Target, a DUF4265 domain-containing protein from Corynebacterium (possibly a single domain of it): MGKQEKLRIPLDVPGVESEEVGVELLAEGYYLVATLPAVAQDCALGDVVRAHHVDEVLEFQEVAVAGGNKTLRVLVDAIAADHVRAQLETLGLHVEAPMSEMLTVNIAPDSPSHGLEILLDDLHAQGVIFRAL

Starting binder, a 119-residue nanobody (VHH): QVQLVESGGGLVQPGGSLRLSCAASGSISSFTTVGWYRQAPGEQRESVASMNSDGFTLYADSVKGRFTISRDNAKNTVALQMNSLKPEDTAVYYCHAKNFIGVLPIDYWGQGTQVTVSS

Here is the predicted structure of the unmutated complex.
């Protein structure tokens, strides 16, 4: 396990200026994204990003090499969050819970897209998720 | 700016019933969910019932079959019918509403109403 740092990514969202995402140093100025971004759309888990320190803060610059993953955000009812997470994980998907009403899901290029679509449709029809985006 | 005001709490014997009501100052149909949380002394606040804008309801396992959430869009109220009450239902009950801005949640809370179940 490599050295973990936190990467600051600016957000264009009222009331929230930035988000911190876990990264691992690969080479001078290049970092591997090691956690799922909750809000930021700039990068995904497994991307190699360029970043530099400004006043001890590691600042995101750009994606240098895209890893091919995407991040899906599933907005859930808090009562059902554990249930929804368990079903997503049964499909073999990597899931994080950055807050009680959101699950983040890593979508790799070879992820089971048809099975996931069916599951999300079923969960929405049951009223346990609000949106996946 | 959104205000939620609970009423209907009180003292009741085990096996009894209470009906909580929540009046909202904003349009209740505009929220992603409305619902009820409760918090017992020394415990974390927990969601007990929710209803989404389409009318789907969800209940915590501990209250399924005993509690019923309902809403009246014309009166701009949400209610919780609590039947077969148990001492472990003793808590402060909070009216709750939630919206999202993008993926970020916004929560609105009432002041809470005490429910005490004791012989």
């Amino acid at each position: 396990m490599g050295k973990q740092e936190k990467l600051r990514i600016p957000l264009d969202v009222p009331g929230v200026e930035s988000e911190e995402v876990g990264v691992e140093l690969l080479a001078e100025g290049y970092y591997l994204v090691a956690t799922l971004p909750a809000v930021a759309q700039d990068c995904a888990l497994g991307d190699v990003v360029r970043a530099h320190h400004v006043d001890e803060v590691l600042e995101f610059q750009e994606v240098a090499v895209a890893g091919g993953n995407k991040t899906l955000r599933v907005l859930v009812d808090a009562i059902a969050a554990d249930h929804v997470r368990a079903q997503l994980e049964t499909l073999g998907l990597h899931v994080e819970a950055p807050m009680s009403e959101m699950l983040t899901v890593n979508i790799a290029p070879d992820s089971p897209s048809h099975g996931l679509e069916i599951l999300l449709d079923d969960l929405h029809a049951q009223g346990v998720i609000f949106r996946a985006l | 700016q959104v205000q939620l005001v609970e009423s209907g709490g009180g003292l009741v014997q085990p096996g009894g019933s209470l009906r909580l009501s929540c009046a909202a100052s904003g349009s209740i149909s505009s929220f992603t969910t409305v619902g009820w949380y409760r918090q017992a002394p020394g415990e974390q606040r927990e969601s007990v019932a929710s209803m989404n804008s389409d009318g789907f309801t969800l209940y915590a396992d501990s209250v399924k079959g005993r509690f019923t959430i309902s809403r009246d869009n014309a009166k701009n109220t949400v209610a919780l019918q609590m039947n077969s009450l148990k001492p472990e239902d003793t808590a402060v009950y909070y009216c709750h509403a939630k919206n999202f801005i993008g993926v970020l949640p916004i929560d609105y809370w009432g002041q809470g109403t005490q429910v005490t179940v004791s012989s």

The site was largely nonpolar, with two acidic residues, target D77 and E101. The binder's CDR1 lay against target F130, while CDR2 met target D77, I79 and the stretch from Q126 to V128. CDR3 covered target L75, M99, E101 and F130 and reached a further group that included V39, M102 and L133. Residues are numbered sequentially along each chain, not by an antibody scheme.

All structures and outcomes described here were computed, and none was measured in an experiment. Each mutant was made from, and compared with, the best design up to that point, called the baseline.

The first mutant carried D107E in CDR3, where the binder's aspartate sat close to the like charge of target E101. The substitution was predicted to be harmless but no help, and it was not kept. The glutamate remained near target E101, so the extra methylene probably left any repulsion much as it had been.

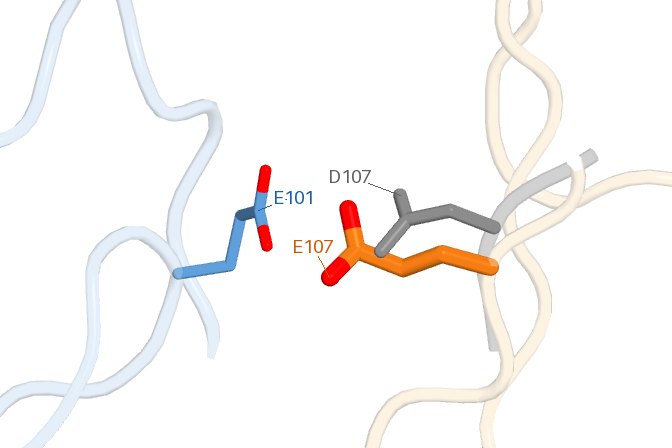
Binder D107E beside target E101, with the old side chain in gray, the new one in orange and the target's residues in blue, as in all close-ups. In every panel, a dashed line is a polar contact in that particular model; the text follows the consensus of the predictions, so the two can differ.

S50E put a longer, acidic side chain in place of a CDR2 serine that hydrogen-bonded to target D77. It was predicted to diminish binding sharply and was dropped. The mutant could not be placed on the target with confidence, which left no new contacts to read. A carboxylate beside target D77 would plausibly be repelled, although the added size alone might have been enough.

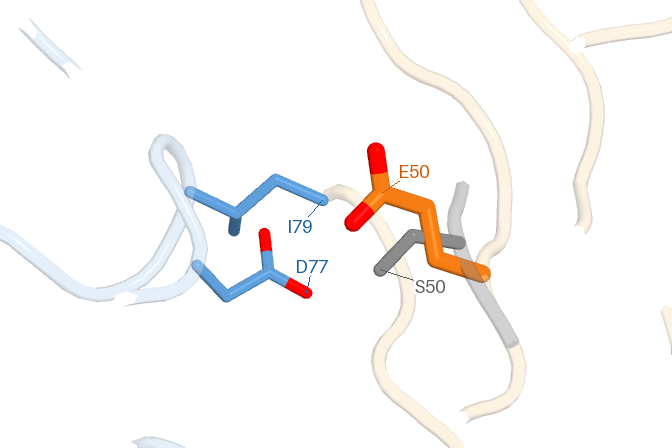
Binder S50E with target D77 and I79.

In CDR1, T32F exchanged a threonine resting against target F130 for an aromatic ring. This was expected to hurt badly, and the baseline stood. No reliable bound arrangement emerged. Two phenylalanines can stack favorably when they have room, but the space beside target F130 may have been too tight for another ring.

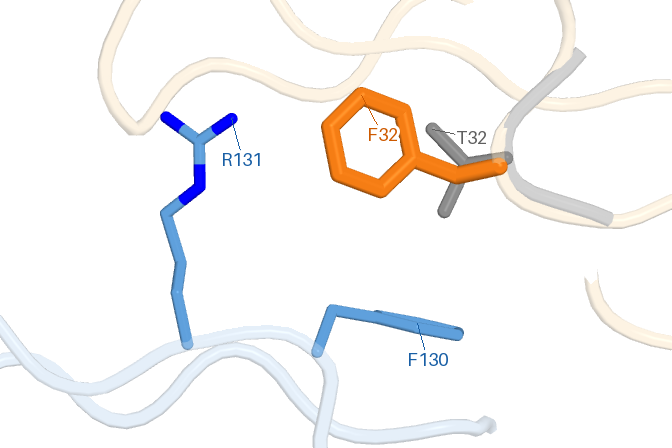
Binder T32F with target F130 and R131.

S50F replaced the serine bonded to target D77 with a large, uncharged side chain. The substitution was predicted to be very harmful and was discarded, with the binder's position on the target again uncertain. Since both glutamate and phenylalanine fared poorly here, charge was unlikely to be the whole explanation. Each added bulk and removed a hydroxyl able to donate a hydrogen bond to the aspartate.

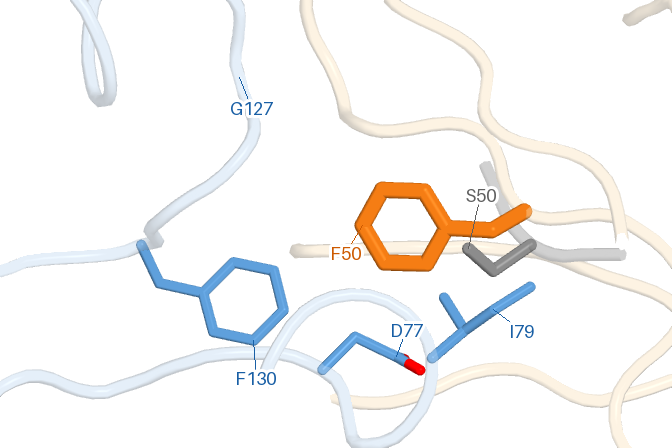
Binder S50F with target D77, I79, G127 and F130.

F56I changed a CDR2 phenylalanine, which lay over target Q126 and G127, to a smaller, branched side chain. It was predicted to boost binding, and this mutant became the baseline. The isoleucine touched the same two target residues, so the contacts alone did not explain the gain. A compact side chain may have fitted more easily where the target's helix gave way to a loop.

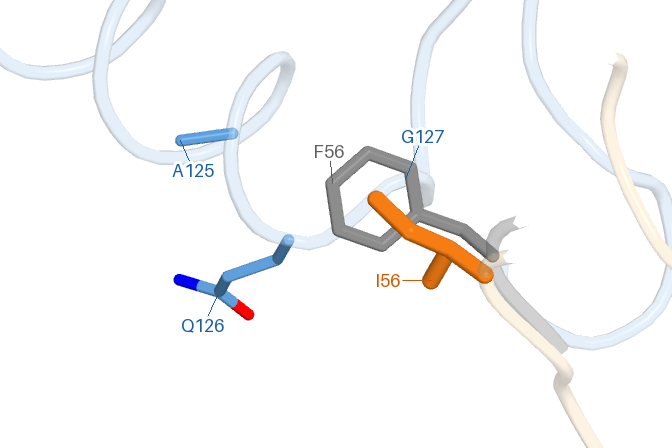
Binder F56I with target A125, Q126 and G127.

On the baseline carrying F56I, T32L substituted leucine for the threonine next to target F130. The change was expected to hurt and was not carried forward. The leucine only grazed target F130 and R131, making a poorer contact despite being more hydrophobic. Taken with T32F, this suggested that side chains longer than threonine had trouble settling there.

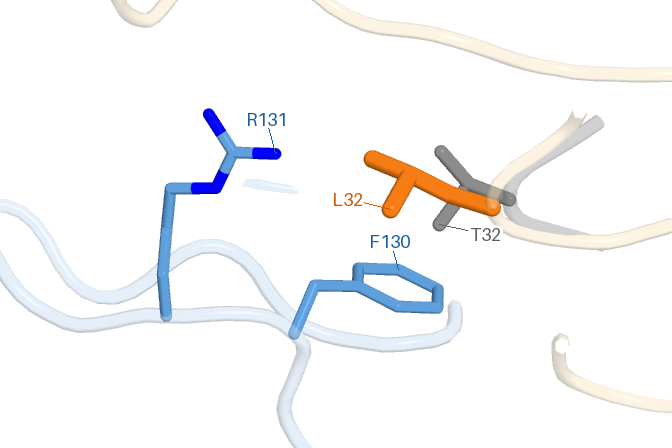
Binder T32L with target F130 and R131.

T33S removed a methyl group from the neighboring CDR1 threonine, which also leaned on target F130. This substitution was predicted to be helpful and joined F56I in the baseline. The serine stayed against target F130, and no new partner accounted for the improvement. One possibility was that losing the methyl eased crowding near the ring while preserving the hydroxyl.

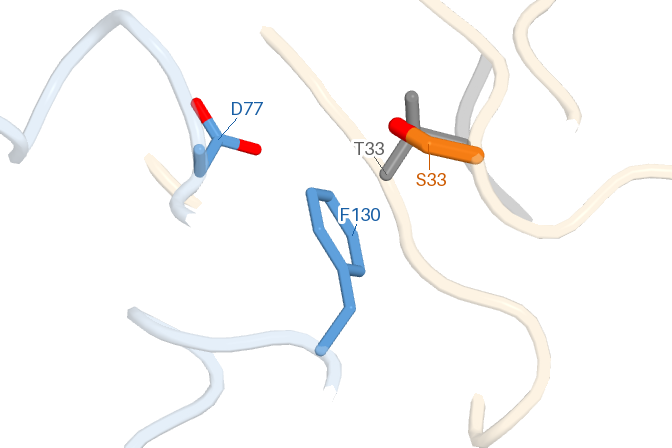
Binder T33S with target D77 and F130.

In CDR3, K98L put a nonpolar side chain in place of the lysine that formed a salt bridge with target E101. It was expected to help and was added to the baseline alongside F56I and T33S. The salt bridge was gone, but the leucine nestled against both target E101 and F130. Elsewhere, binder F100 regained a contact with target E101 that it had made in the starting design, and binder L104 picked up target M99. Salt bridges often contribute little once the cost of stripping water from both charges is paid, so better packing probably outweighed the lost ion pair.

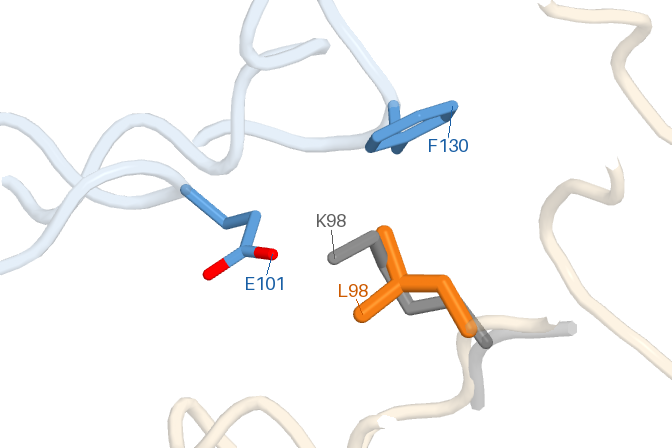
Binder K98L with target E101 and F130.

L104M altered a CDR3 leucine that had begun against target V13, V16 and V39 but by now rested on target M99. The predicted effect on binding was neutral, so the leucine stayed. Methionine held on to target M99 and also reached V16. The extra contact may have been offset by the cost of ordering a more flexible side chain.

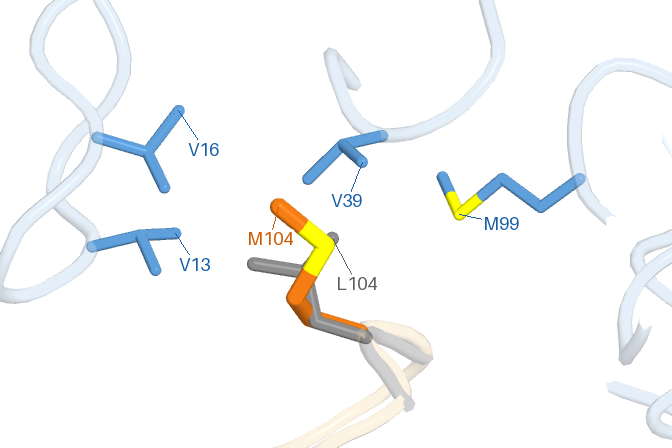
Binder L104M with target V13, V16, V39 and M99.

Y59F took the hydroxyl off a CDR2 tyrosine that only brushed target I79. It was expected neither to help nor to hurt, and the baseline was unchanged. Phenylalanine made the same glancing contact, which suggested that the hydroxyl had been doing little at the interface.

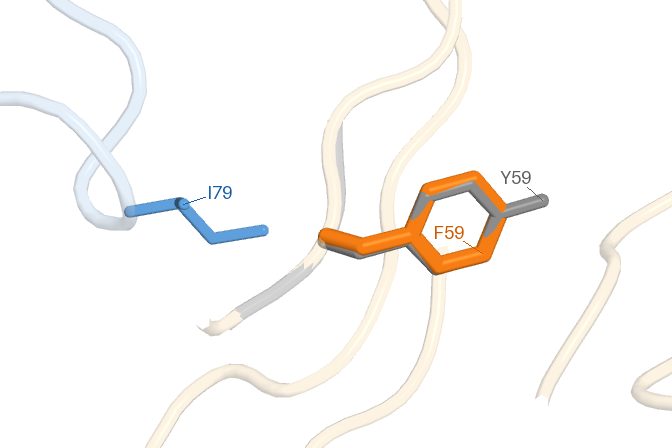
Binder Y59F with target I79.

L58F enlarged the adjacent CDR2 leucine, which was seated against target D77, I79 and V128. The mutant was predicted to have greatly diminished binding and was set aside. The ring kept target I79 and V128 and reached G127, but it lost D77. Binder I56 also came away from target Q126 and G127. The larger side chain seemed to have intruded on its neighbor's space and disturbed the way CDR2 lay on the target.

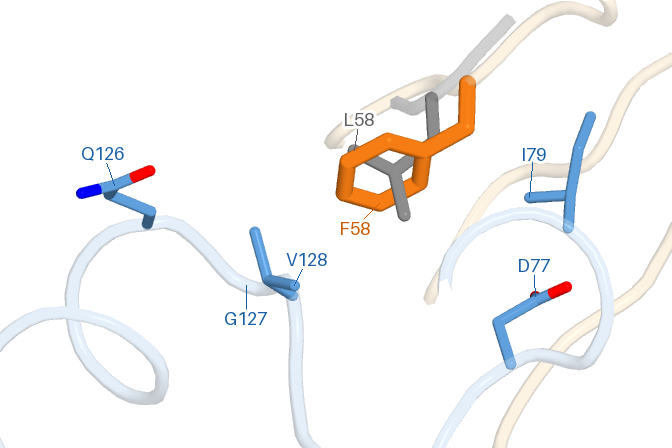
Binder L58F with target D77, I79, Q126, G127 and V128.

Y59T swapped the tyrosine at the edge of target I79 for a much smaller polar residue. This was predicted to be harmless, though without benefit, and it was not adopted. Threonine touched target I79 just as lightly. With neither the ring nor its hydroxyl apparently needed, binder position 59 looked peripheral to the interface.

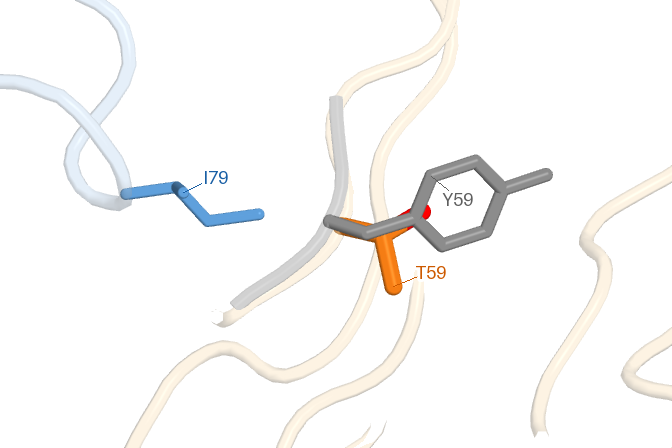
Binder Y59T with target I79.

D107N converted the CDR3 aspartate near target E101 into a neutral amide of similar size. Predicted binding hardly moved, and the baseline kept its aspartate. The asparagine formed a hydrogen bond to target E101 in place of the like-charge pairing, while binder L104 lost its contact with target M99. The two changes may have canceled, or the original repulsion may simply have been weak.

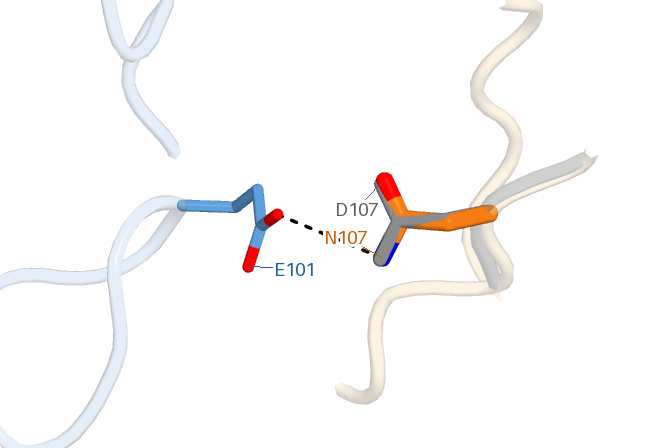
Binder D107N with target E101.

L104W placed the largest aromatic side chain where the CDR3 leucine met target M99. It was expected to make no real difference and was not retained. The tryptophan spread across target V13, V16, V39 and M99, yet this broader contact brought no advantage. As with methionine, the likely reading was that this loop surface accepted hydrophobic residues of several shapes without rewarding extra size.

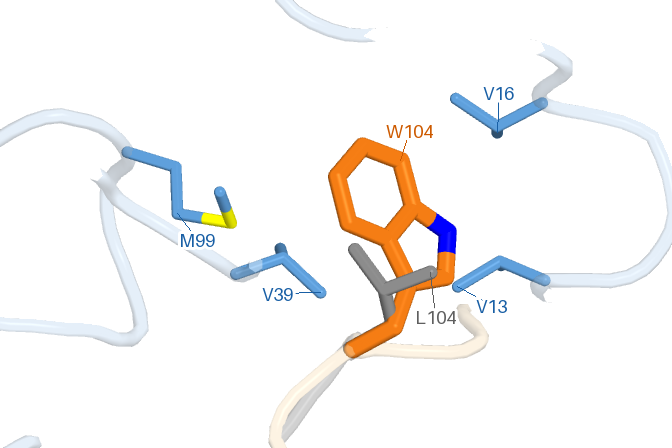
Binder L104W with target V13, V16, V39 and M99.

T32V replaced the hydroxyl of the CDR1 threonine beside target F130 with a methyl group. The substitution was predicted to be harmless but offered no gain, so threonine remained. Valine preserved the packing against target F130, although binder L104 slipped off target M99. Valine has nearly the shape of threonine, whereas leucine and phenylalanine extend farther, so a short, beta-branched outline probably mattered more here than polarity.

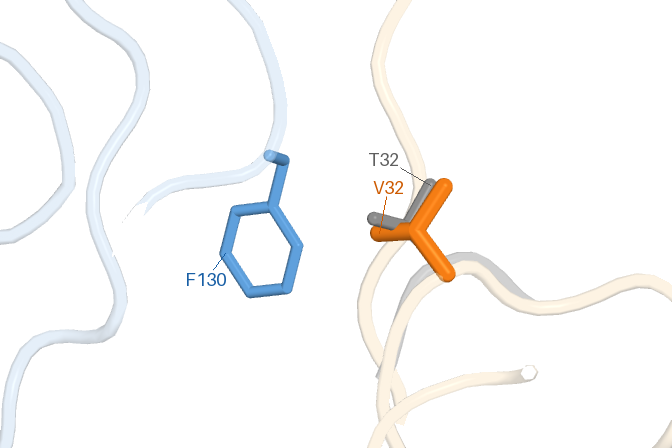
Binder T32V with target F130.

F100W expanded the CDR3 ring that sat among target L75, E101 and F130. It was predicted to be harmful, and the baseline kept phenylalanine. Tryptophan contacted the same target residues, while binder L104 lost target M99. That loss had also accompanied the neutral D107N and T32V substitutions, so it was unlikely to explain the decline by itself. The bigger indole may have fitted less well in a space suited to a single ring.

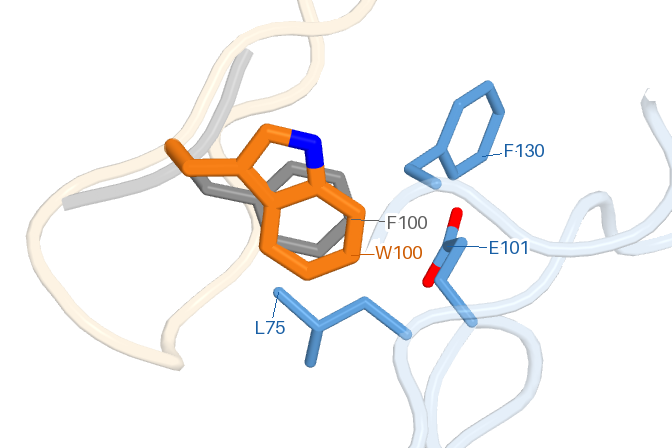
Binder F100W with target L75, E101 and F130.

L58Y introduced a tyrosine at the CDR2 leucine that touched target D77, I79 and V128. This was expected to hurt severely, and the mutant was rejected. The tyrosine lay against target I79, A80 and V128 and no longer met D77. Both aromatic substitutions at this position gave up that contact, which suggested that a ring could not occupy the leucine's place, with or without a hydroxyl.

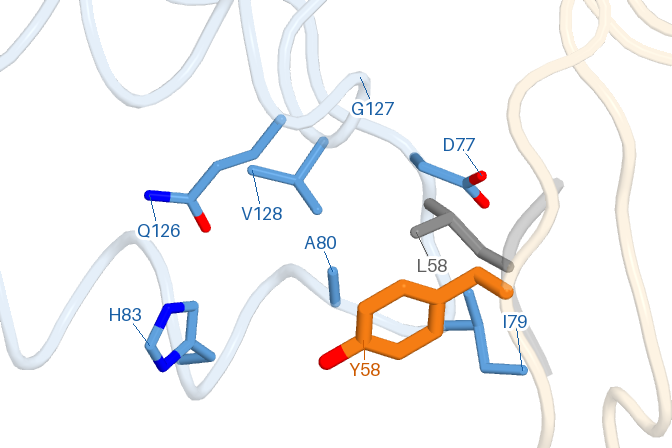
Binder L58Y with target D77, I79, A80, H83, Q126, G127 and V128.

I28V shortened a CDR1 isoleucine that had no lasting contact with the target. It was predicted to leave binding about where it was and was not kept. The valine likewise found no stable partner, and a conservative change away from the interface presumably had little to act on.

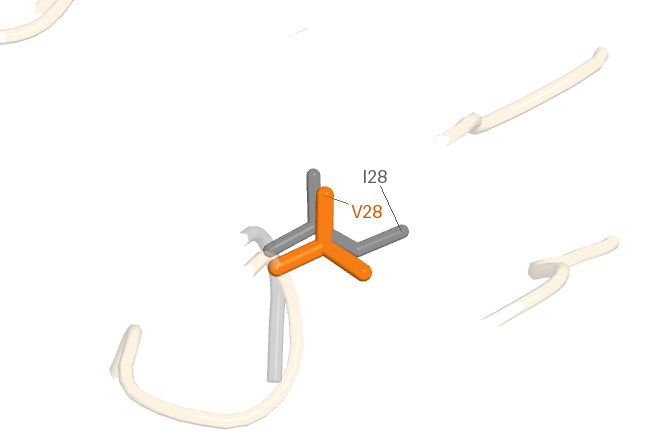
Binder I28V, with no target residue near enough to be shown.

The best design overall carried T33S, F56I and K98L. Together they were predicted to boost binding greatly over the starting nanobody, and the interface was modeled with confidence.

Final binder: QVQLVESGGGLVQPGGSLRLSCAASGSISSFTSVGWYRQAPGEQRESVASMNSDGITLYADSVKGRFTISRDNAKNTVALQMNSLKPEDTAVYYCHALNFIGVLPIDYWGQGTQVTVSS

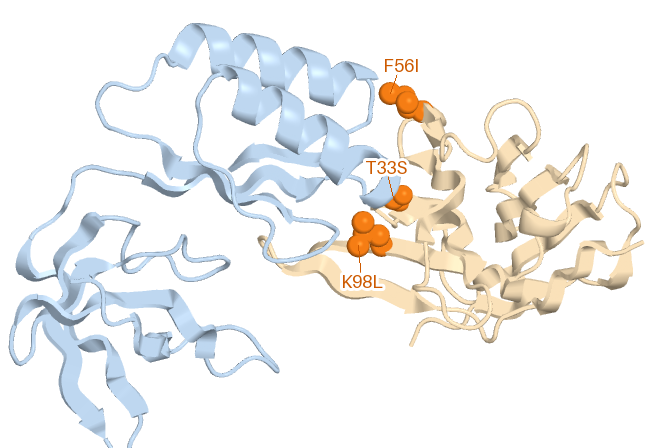
The whole final complex, with the target in pale blue, the binder in pale orange and the side chains changed by T33S, F56I and K98L as orange spheres.

Overall, the predictions favored compact side chains fitted closely around target F130 and the patch formed by target D77, I79 and Q126 to V128. Around target F130, they favored a short, beta-branched threonine or valine at binder position 32, serine over threonine at 33, leucine over a salt-bridging lysine at 98, and phenylalanine over tryptophan at 100. In CDR2, they favored a small hydrogen-bond donor, S50, facing target D77, together with the aliphatic I56 and L58. Binder S47, V103 and P105 also touched the target in both the starting and final designs, but they were never varied, so their preferences remained unknown.

The predictions were indifferent to the substitutions tried at binder positions 28, 59, 104 and 107, even those that added hydrophobic contacts or a hydrogen bond. What they argued against was extra bulk at the closely fitted positions: leucine or phenylalanine at 32, glutamate or phenylalanine at 50, an aromatic ring at 58, and a larger ring at 100.